The target was a DUF427 domain-containing protein from Actinomycetota.

Target sequence: MYVSSQIEIEATKRRVTVRIGNTTIAESTRAQRMTEGDLPVRHYLPSEDVMMEMLEPSETITHCPYKGDARYWNVTVEGSEFKDMVWSYSTPLEEVSAIAGLLCFYDERVSLEVGE

Starting nanobody sequence: QVQLVESGGGLVQAGGSLRLSCAASGFTVRTYAMAWFRRAPGKEREFVAAISSRRGDTYYADSVKGRFTISRDHAKNTVSLQMNSLRPEDTAVYYCAAGDFPDGYSVNDKNYDYWGQGTRVTVSA

A model of the two together, with the target as the first chain:
């Protein structure tokens, strides 16, 4: 079995803002920024910085051999439901423990902005 | 519009080999998780193999590890399942599926967005 060492996690104080349409669903200066090989850069946010009342748990679970099992949430904005837009690794593998319980958004499907 | 079309199924004797192919249109196989599931008569559909988006990590059900190989061809926009050392219990309709996951795979067929119509594999004793 081969375990990739291409995962890097760095705490950042840059402001990450997540929106669907004109609605802000998360805003944080405490993100964990993950780079992982050729995958898109991801920002994992503490749940305290997320509009959790807009999230409903999903039945979706996926497995990654390098991070563990991810659980998902749907997001509801102005009566529209967006399936599986948020995921989290609540019990990740030890190598990536820094993202345990943090929430990550599907950048490709939301508006995610990182300030400078 | 998205389509998945499986081919390559048929009748084969135990110990033999088959190669299934799944042609995709309307998206590129590189950017989706691609998976094979199968449904034996009287049973629920079960996970067989997957290949993750972009990175291309492969995953297999325990029952097929070492015998089956999933692969993709970006130029032909296809995903294949090479099945070796076939057994009668591998008899099933095999389905190709595509899912838009940030990483990894799911063994739950309900998490995949797009499906082919299936190709039948029969393994005789």
């Amino acid at each position: 079995m081969y375990v990739s060492s291409q995962i890097e996690i760095e705490a950042t104080k840059r402001r990450v803002t997540v929106r669907i349409g004109n609605t802000t669903i998360a805003e944080s200066t405490r993100a964990q920024r993950m780079t992982e090989g050729d995958l898109p850069v991801r920002h994992y946010l503490p749940s305290e910085d997320v509009m959790m009342e807009m999230l409903e748990p999903s039945e979706t679970i996926t497995h990654c051999p390098y991070k563990g099992d991810a659980r998902y949430w749907n997001v509801t904005v102005e009566g529209s439901e967006f399936k599986d837009m948020v995921w989290s690794y609540s019990t990740p593998l030890e190598e990536v423990s820094a993202i345990a319980g943090l929430l990550c958004f599907y950048d490709e499907r939301v508006s995610l902005e990182v300030g400078e | 519009q998205v389509q998945l079309v499986e081919s390559g199924g048929g009748l084969v004797q135990a110990g033999g080999s088959l190669r299934l192919s799944c042609a995709a249109s309307g998206f590129t196989v590189r950017t989706y998780a691609m998976a094979w599931f199968r449904r034996a008569p009287g049973k629920e559909r079960e996970f067989v193999a997957a290949i993750s988006s972009r990175r291309g990590d492969t995953y297999y059900a325990d029952s097929v590890k070492g015998r089956f190989t999933i692969s993709r061809d970006h130029a032909k926009n296809t995903v294949s399942l090479q099945m070796n050392s076939l057994r009668p219990e591998d008899t099933a309709v095999y389905y190709c599926a595509a899912g838009d996951f940030p990483d990894g795979y799911s063994v739950n067929d309900k998490n995949y967005d797009y499906w082919g119509q299936g190709t039948r594999v029969t393994v005789s004793a």

All structures were modeled, and every effect on binding is a prediction drawn from them rather than a measurement.

## Trial 1: Y105L

Y105L, in the binder's CDR3 loop, was predicted to diminish binding relative to the starting design, which remained the parent. Y105 had packed against target H63 and shared a backbone-to-backbone hydrogen bond with it. Leucine kept the bond but lost the packing, suggesting that an aromatic ring suited the flat histidine better than a branched aliphatic group.

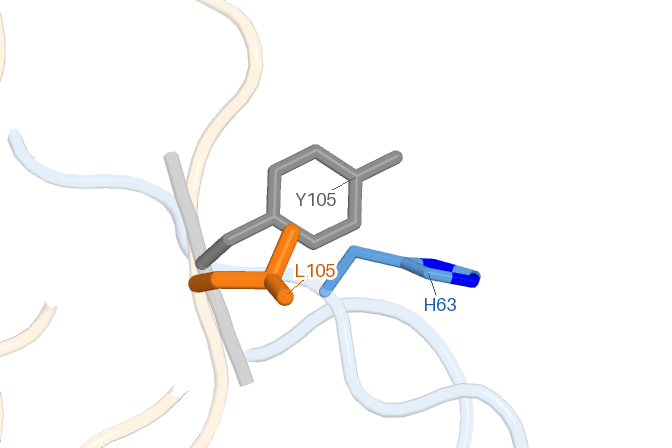
Y105L beside target H63, with the old side chain in gray, the new one in orange and the target in blue. Only one of the repeated predictions is pictured each time, with dashes for its possible hydrogen bonds; the text counts only contacts that most of the models share.

## Trial 2: G104D

The CDR3 edit G104D came out far behind the parent in the prediction. Glycine had only grazed target H63 and C64, and the variant could not be placed reliably. The loop may have needed glycine's small size or backbone freedom here.

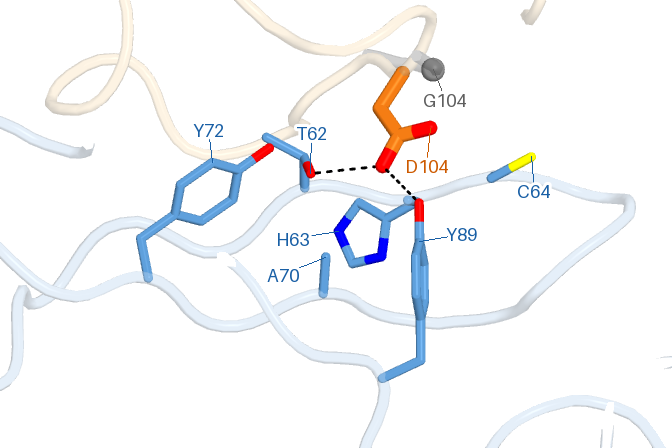
G104D near target T62, H63, C64 and Y72.

## Trial 3: R54S

In CDR2, R54S was predicted to diminish binding sharply. Arginine had rested against target L39 and P40, whereas serine gave no dependable model of the complex. Serine was probably too short to cover this nonpolar patch as arginine's long side chain had.

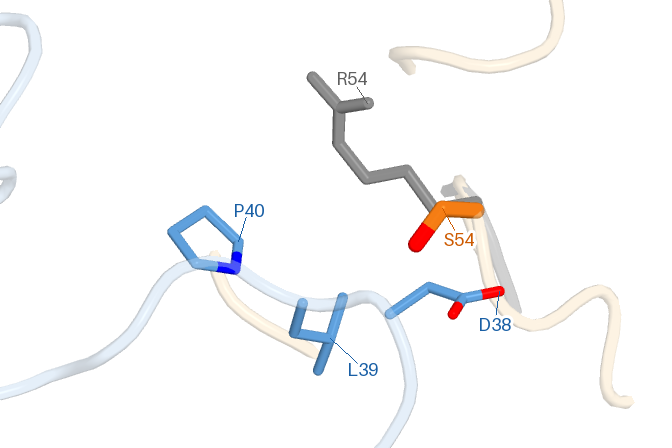
R54S beside target D38, L39 and P40.

## Trial 4: N111L

The prediction put N111L, in CDR3, behind the parent. Asparagine had both packed against target T60 and hydrogen-bonded to it. With leucine the binding geometry was uncertain, although a wholly nonpolar side chain may have been a poor partner for the threonine hydroxyl.

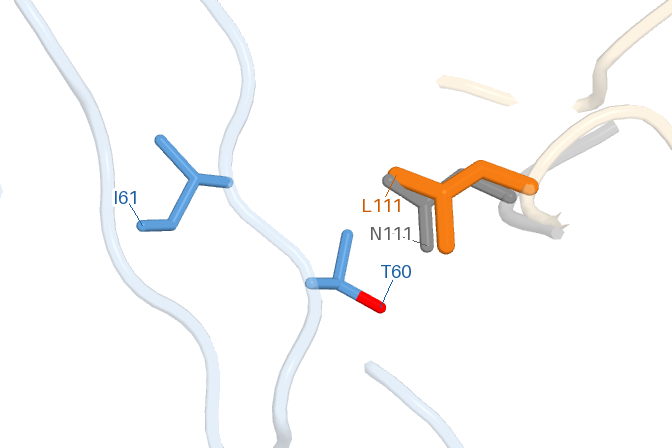
N111L next to target T60 and I61.

## Trial 5: D103Y

D103Y, in CDR3, left predicted binding about unchanged and was not kept. Aspartate had formed a salt bridge with target K67 and touched C64, but lay near the like-charged target E36. Tyrosine instead packed against target L39, C64, K67 and W87 and hydrogen-bonded to R42. Broader packing and relief of the repulsion may have offset the lost salt bridge.

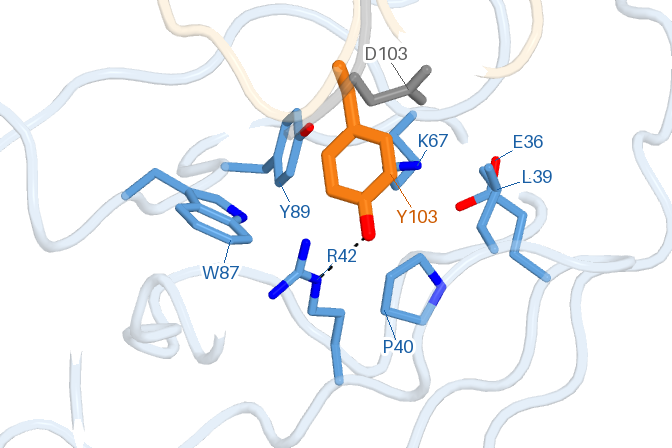
D103Y among target E36, L39, R42, K67 and W87.

## Trial 6: N111H

N111H came out level with the parent in the prediction and was set aside. Histidine exchanged the hydrogen bond to target T60 for bonds to the backbone of target E59 and I61, and lay against T60 and I61. Elsewhere, binder D100 lost a hydrogen bond and packing with target Y106, possibly canceling any local gain.

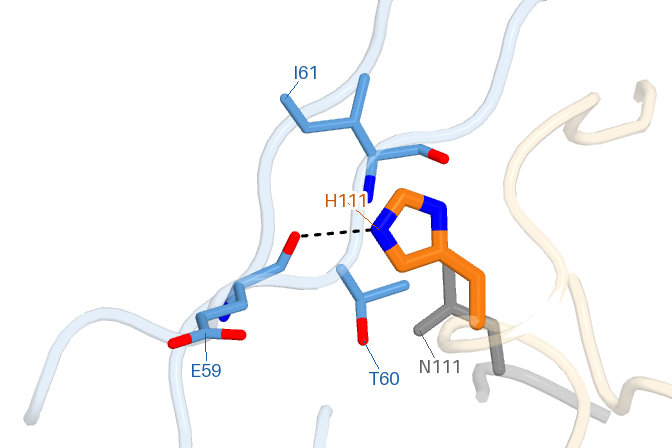
N111H alongside target E59, T60 and I61.

## Trial 7: F101P

With F101P in CDR3, the design fell far behind in the prediction. Phenylalanine had leaned on target T62, and no reliable arrangement emerged for the variant. Proline removed the aromatic ring and restricted the backbone, either of which could have unsettled the loop.

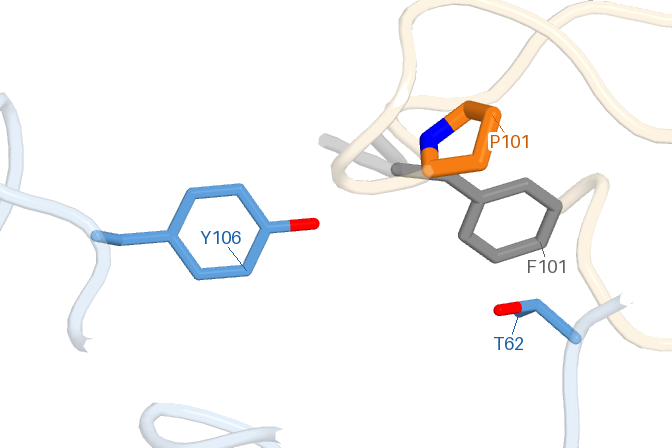
F101P near target T62 and Y106.

## Trial 8: Y105W

Y105W was predicted to boost binding greatly, and the variant became the parent. Tryptophan preserved the backbone hydrogen bond and packing with target H63 and also reached target P65, although binder D100 lost some contact with target Y106. Taken with the leucine result, this suggested that the histidine and proline rings favored a broad aromatic partner.

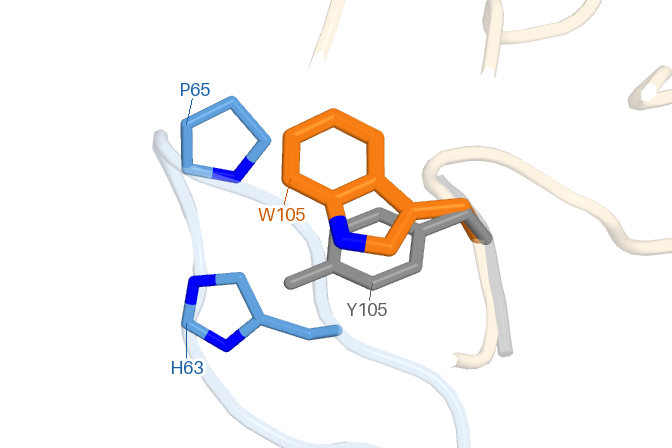
Y105W beside target H63 and P65.

## Trial 9: F101N

F101N came out far behind the new parent in the prediction. It replaced the ring that had covered target T62 with a small polar amide, and the complex could not be modeled with confidence. Since asparagine lacks proline's backbone constraint, loss of the large hydrophobic ring was the simplest explanation for both results here.

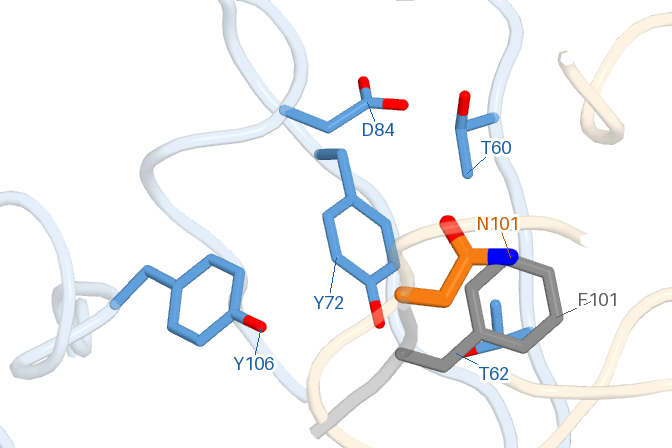
F101N among target T60, T62, Y72 and Y106.

## Trial 10: N111Q

Lengthening the amide side chain through N111Q was predicted to diminish binding. In this parent, binder N111 only packed against target T60; glutamine kept that contact and added a hydrogen bond to it. The contacts therefore did not explain the decline.

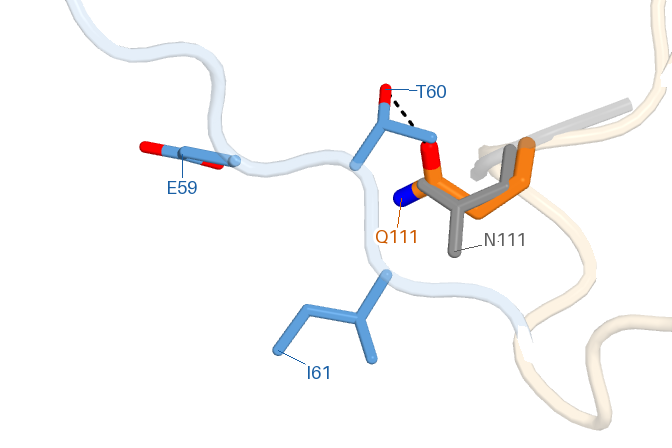
N111Q next to target E59, T60 and I61.

## Trial 11: S106F

The CDR3 edit S106F was predicted to diminish binding severely. Serine had hydrogen-bonded to the backbone of target I61, and the variant had no trustworthy placement. A bulky ring probably could not fit so close to the target's main chain.

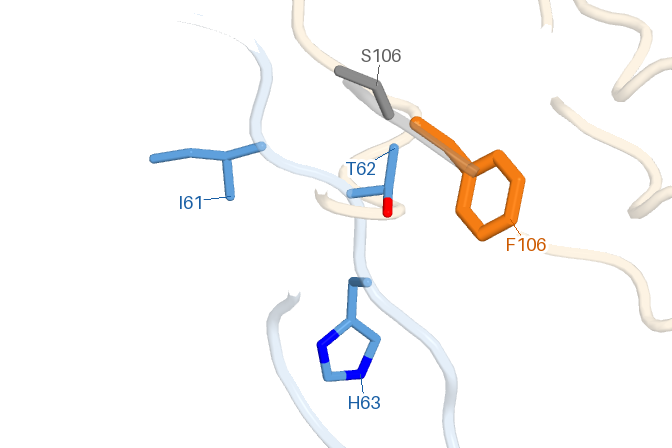
S106F, with the variant superimposed on the parent's pose, near target I61, T62 and H63.

## Trial 12: N111S

N111S came out ahead in the prediction and joined Y105W in the parent. Like asparagine, serine packed against target T60, while binder R55, in another loop, gained a hydrogen bond to the backbone of target S5. A compact polar residue may have fitted more easily, but the unchanged local contact left the cause unclear.

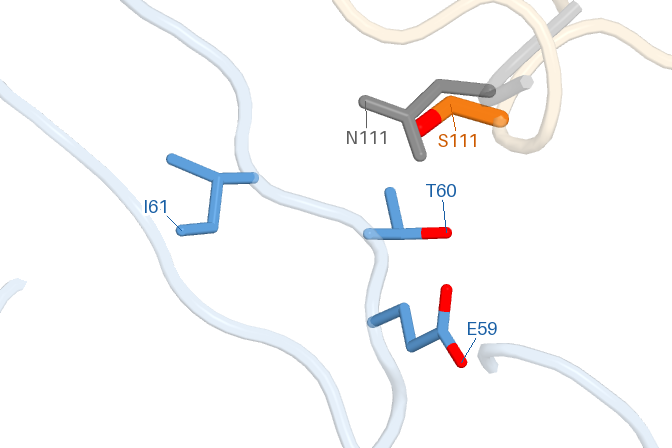
N111S alongside target E59, T60 and I61.

## Trial 13: R55D

Reversing a CDR2 charge with R55D put the design behind its parent in the prediction. Arginine had formed a salt bridge with target E36, packed against E36 and Y66, and bonded to the S5 backbone, despite lying near the positive target K67. Aspartate held no stable contact with the target, plausibly because it was shorter and repelled by E36.

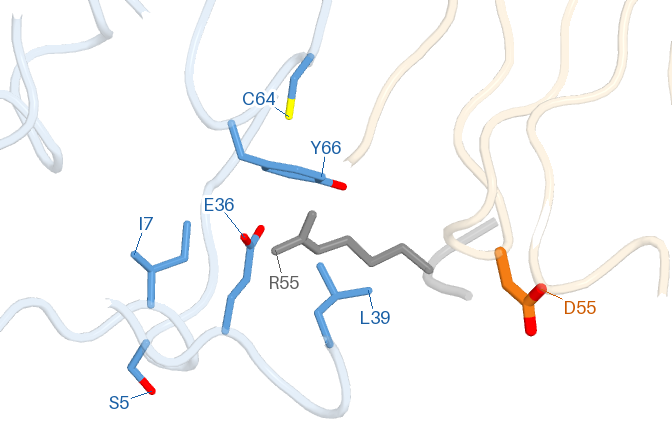
R55D near target S5, E36 and Y66.

## Trial 14: S106A

S106A made little difference to predicted binding and was not adopted. Alanine gave up the hydrogen bond to the target I61 backbone and only brushed I61 and T62. That bond thus appeared dispensable, pointing to bulk as the likelier problem with phenylalanine.

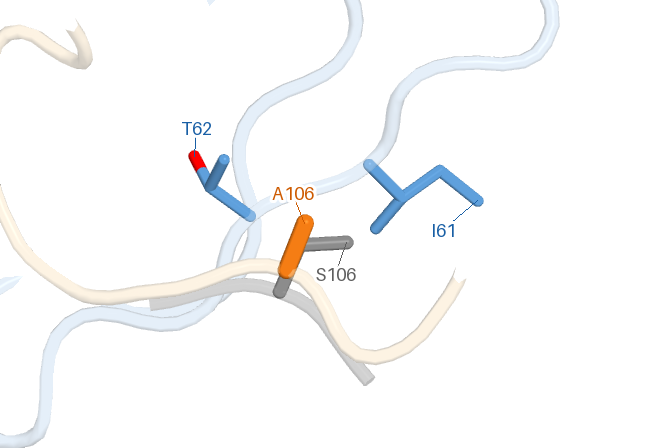
S106A beside target I61 and T62.

## Trial 15: P102Q

The CDR3 edit P102Q roughly matched the parent in the prediction, so proline stayed. Both residues nestled against target Y72, W87 and Y106, and glutamine added hydrogen bonds to target Y72, W87 and Y89 and, through its backbone, Y106. These may only have repaid the cost of removing a polar amide from water. Binder R55 also lost some contact with the target.

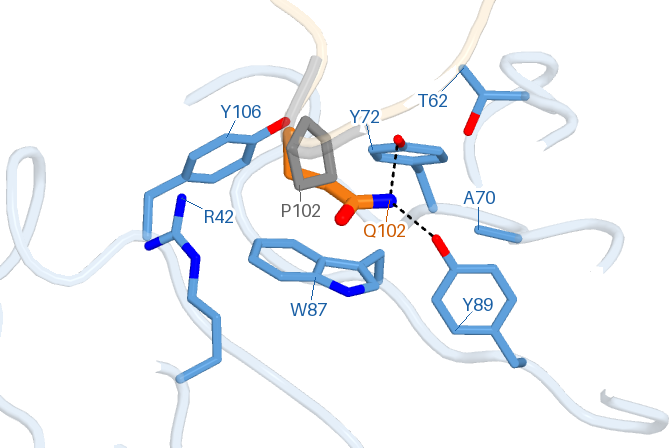
P102Q among target Y72, W87, Y89 and Y106.

## Trial 16: D103G

Predicted binding held about steady with D103G, and the parent was retained. Glycine lost the salt bridge to target K67 and only skimmed target L39, H63 and C64. The backbone of binder P102, however, gained hydrogen bonds to target K67 and Y89, suggesting that a more flexible loop compensated.

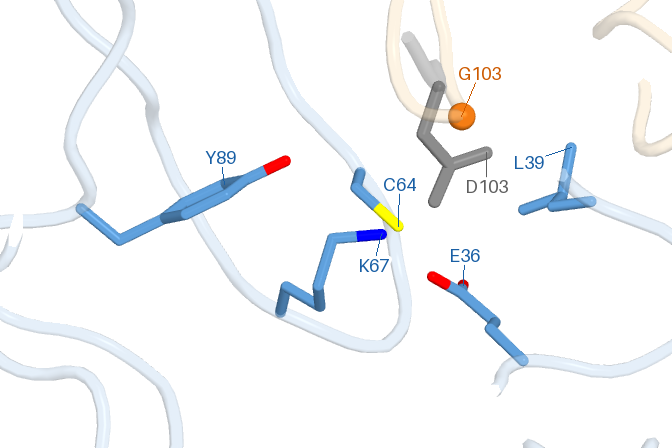
D103G near target L39, C64, K67 and Y89.

## Trial 17: D103I

D103I came out far behind the parent in the prediction. Isoleucine packed against target L39 and C64 but lost aspartate's pairing with target K67. The tyrosine and glycine variants had each engaged that lysine in another way, so leaving it without a partner may have been costly, as may branching close to the loop's backbone.

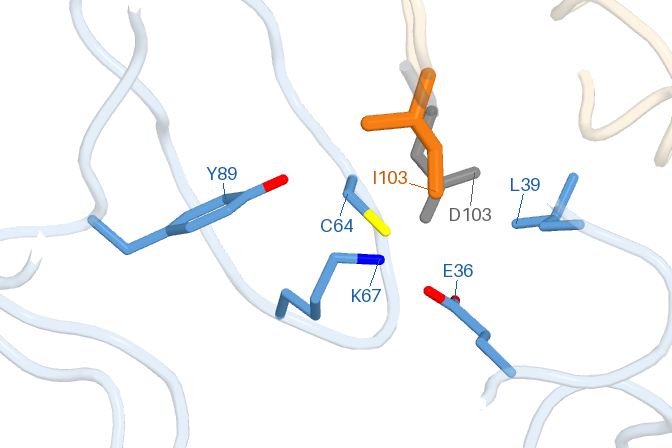
D103I among target E36, L39, C64 and K67.

## Final design

The best design carried Y105W and N111S and came out far ahead of the start in the prediction. Its interface was modeled with moderate confidence.

Final sequence: QVQLVESGGGLVQAGGSLRLSCAASGFTVRTYAMAWFRRAPGKEREFVAAISSRRGDTYYADSVKGRFTISRDHAKNTVSLQMNSLRPEDTAVYYCAAGDFPDGWSVNDKSYDYWGQGTRVTVSA

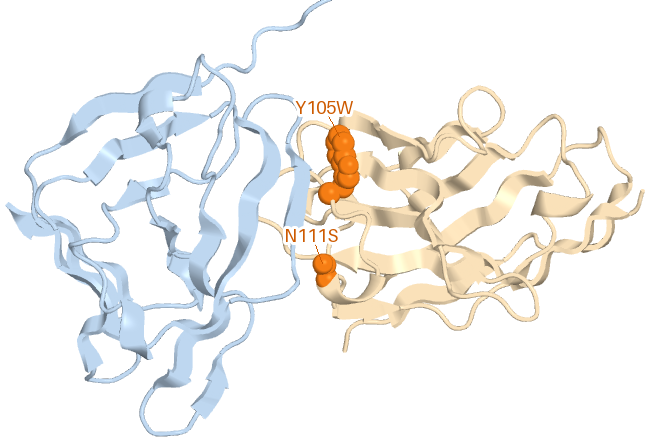
The whole final complex, with the target in pale blue, the binder in pale orange and the side chains of binder W105 and S111 as orange spheres.

## What the predictions favored

The modeled interface rested mainly on CDR3. The predictions favored a broad aromatic residue at binder position 105 against target H63 and P65, phenylalanine at 101 over target T62, glycine at 104, a small residue at 106 and serine at 111 beside target T60. In CDR2, they favored keeping R54 against target L39 and R55 paired with target E36.

Binder position 102 tolerated proline or glutamine against the target's aromatic cluster, and 103 accepted aspartate, tyrosine or glycine, each with target K67 still engaged by the loop. Extra hydrogen bonds alone did not assure a predicted gain. The predictions argued against leucine at 105, proline or asparagine at 101, isoleucine at 103, aspartate at 104, a bulky ring at 106, leucine or glutamine at 111, and replacing the long arginines with serine at 54 or aspartate at 55.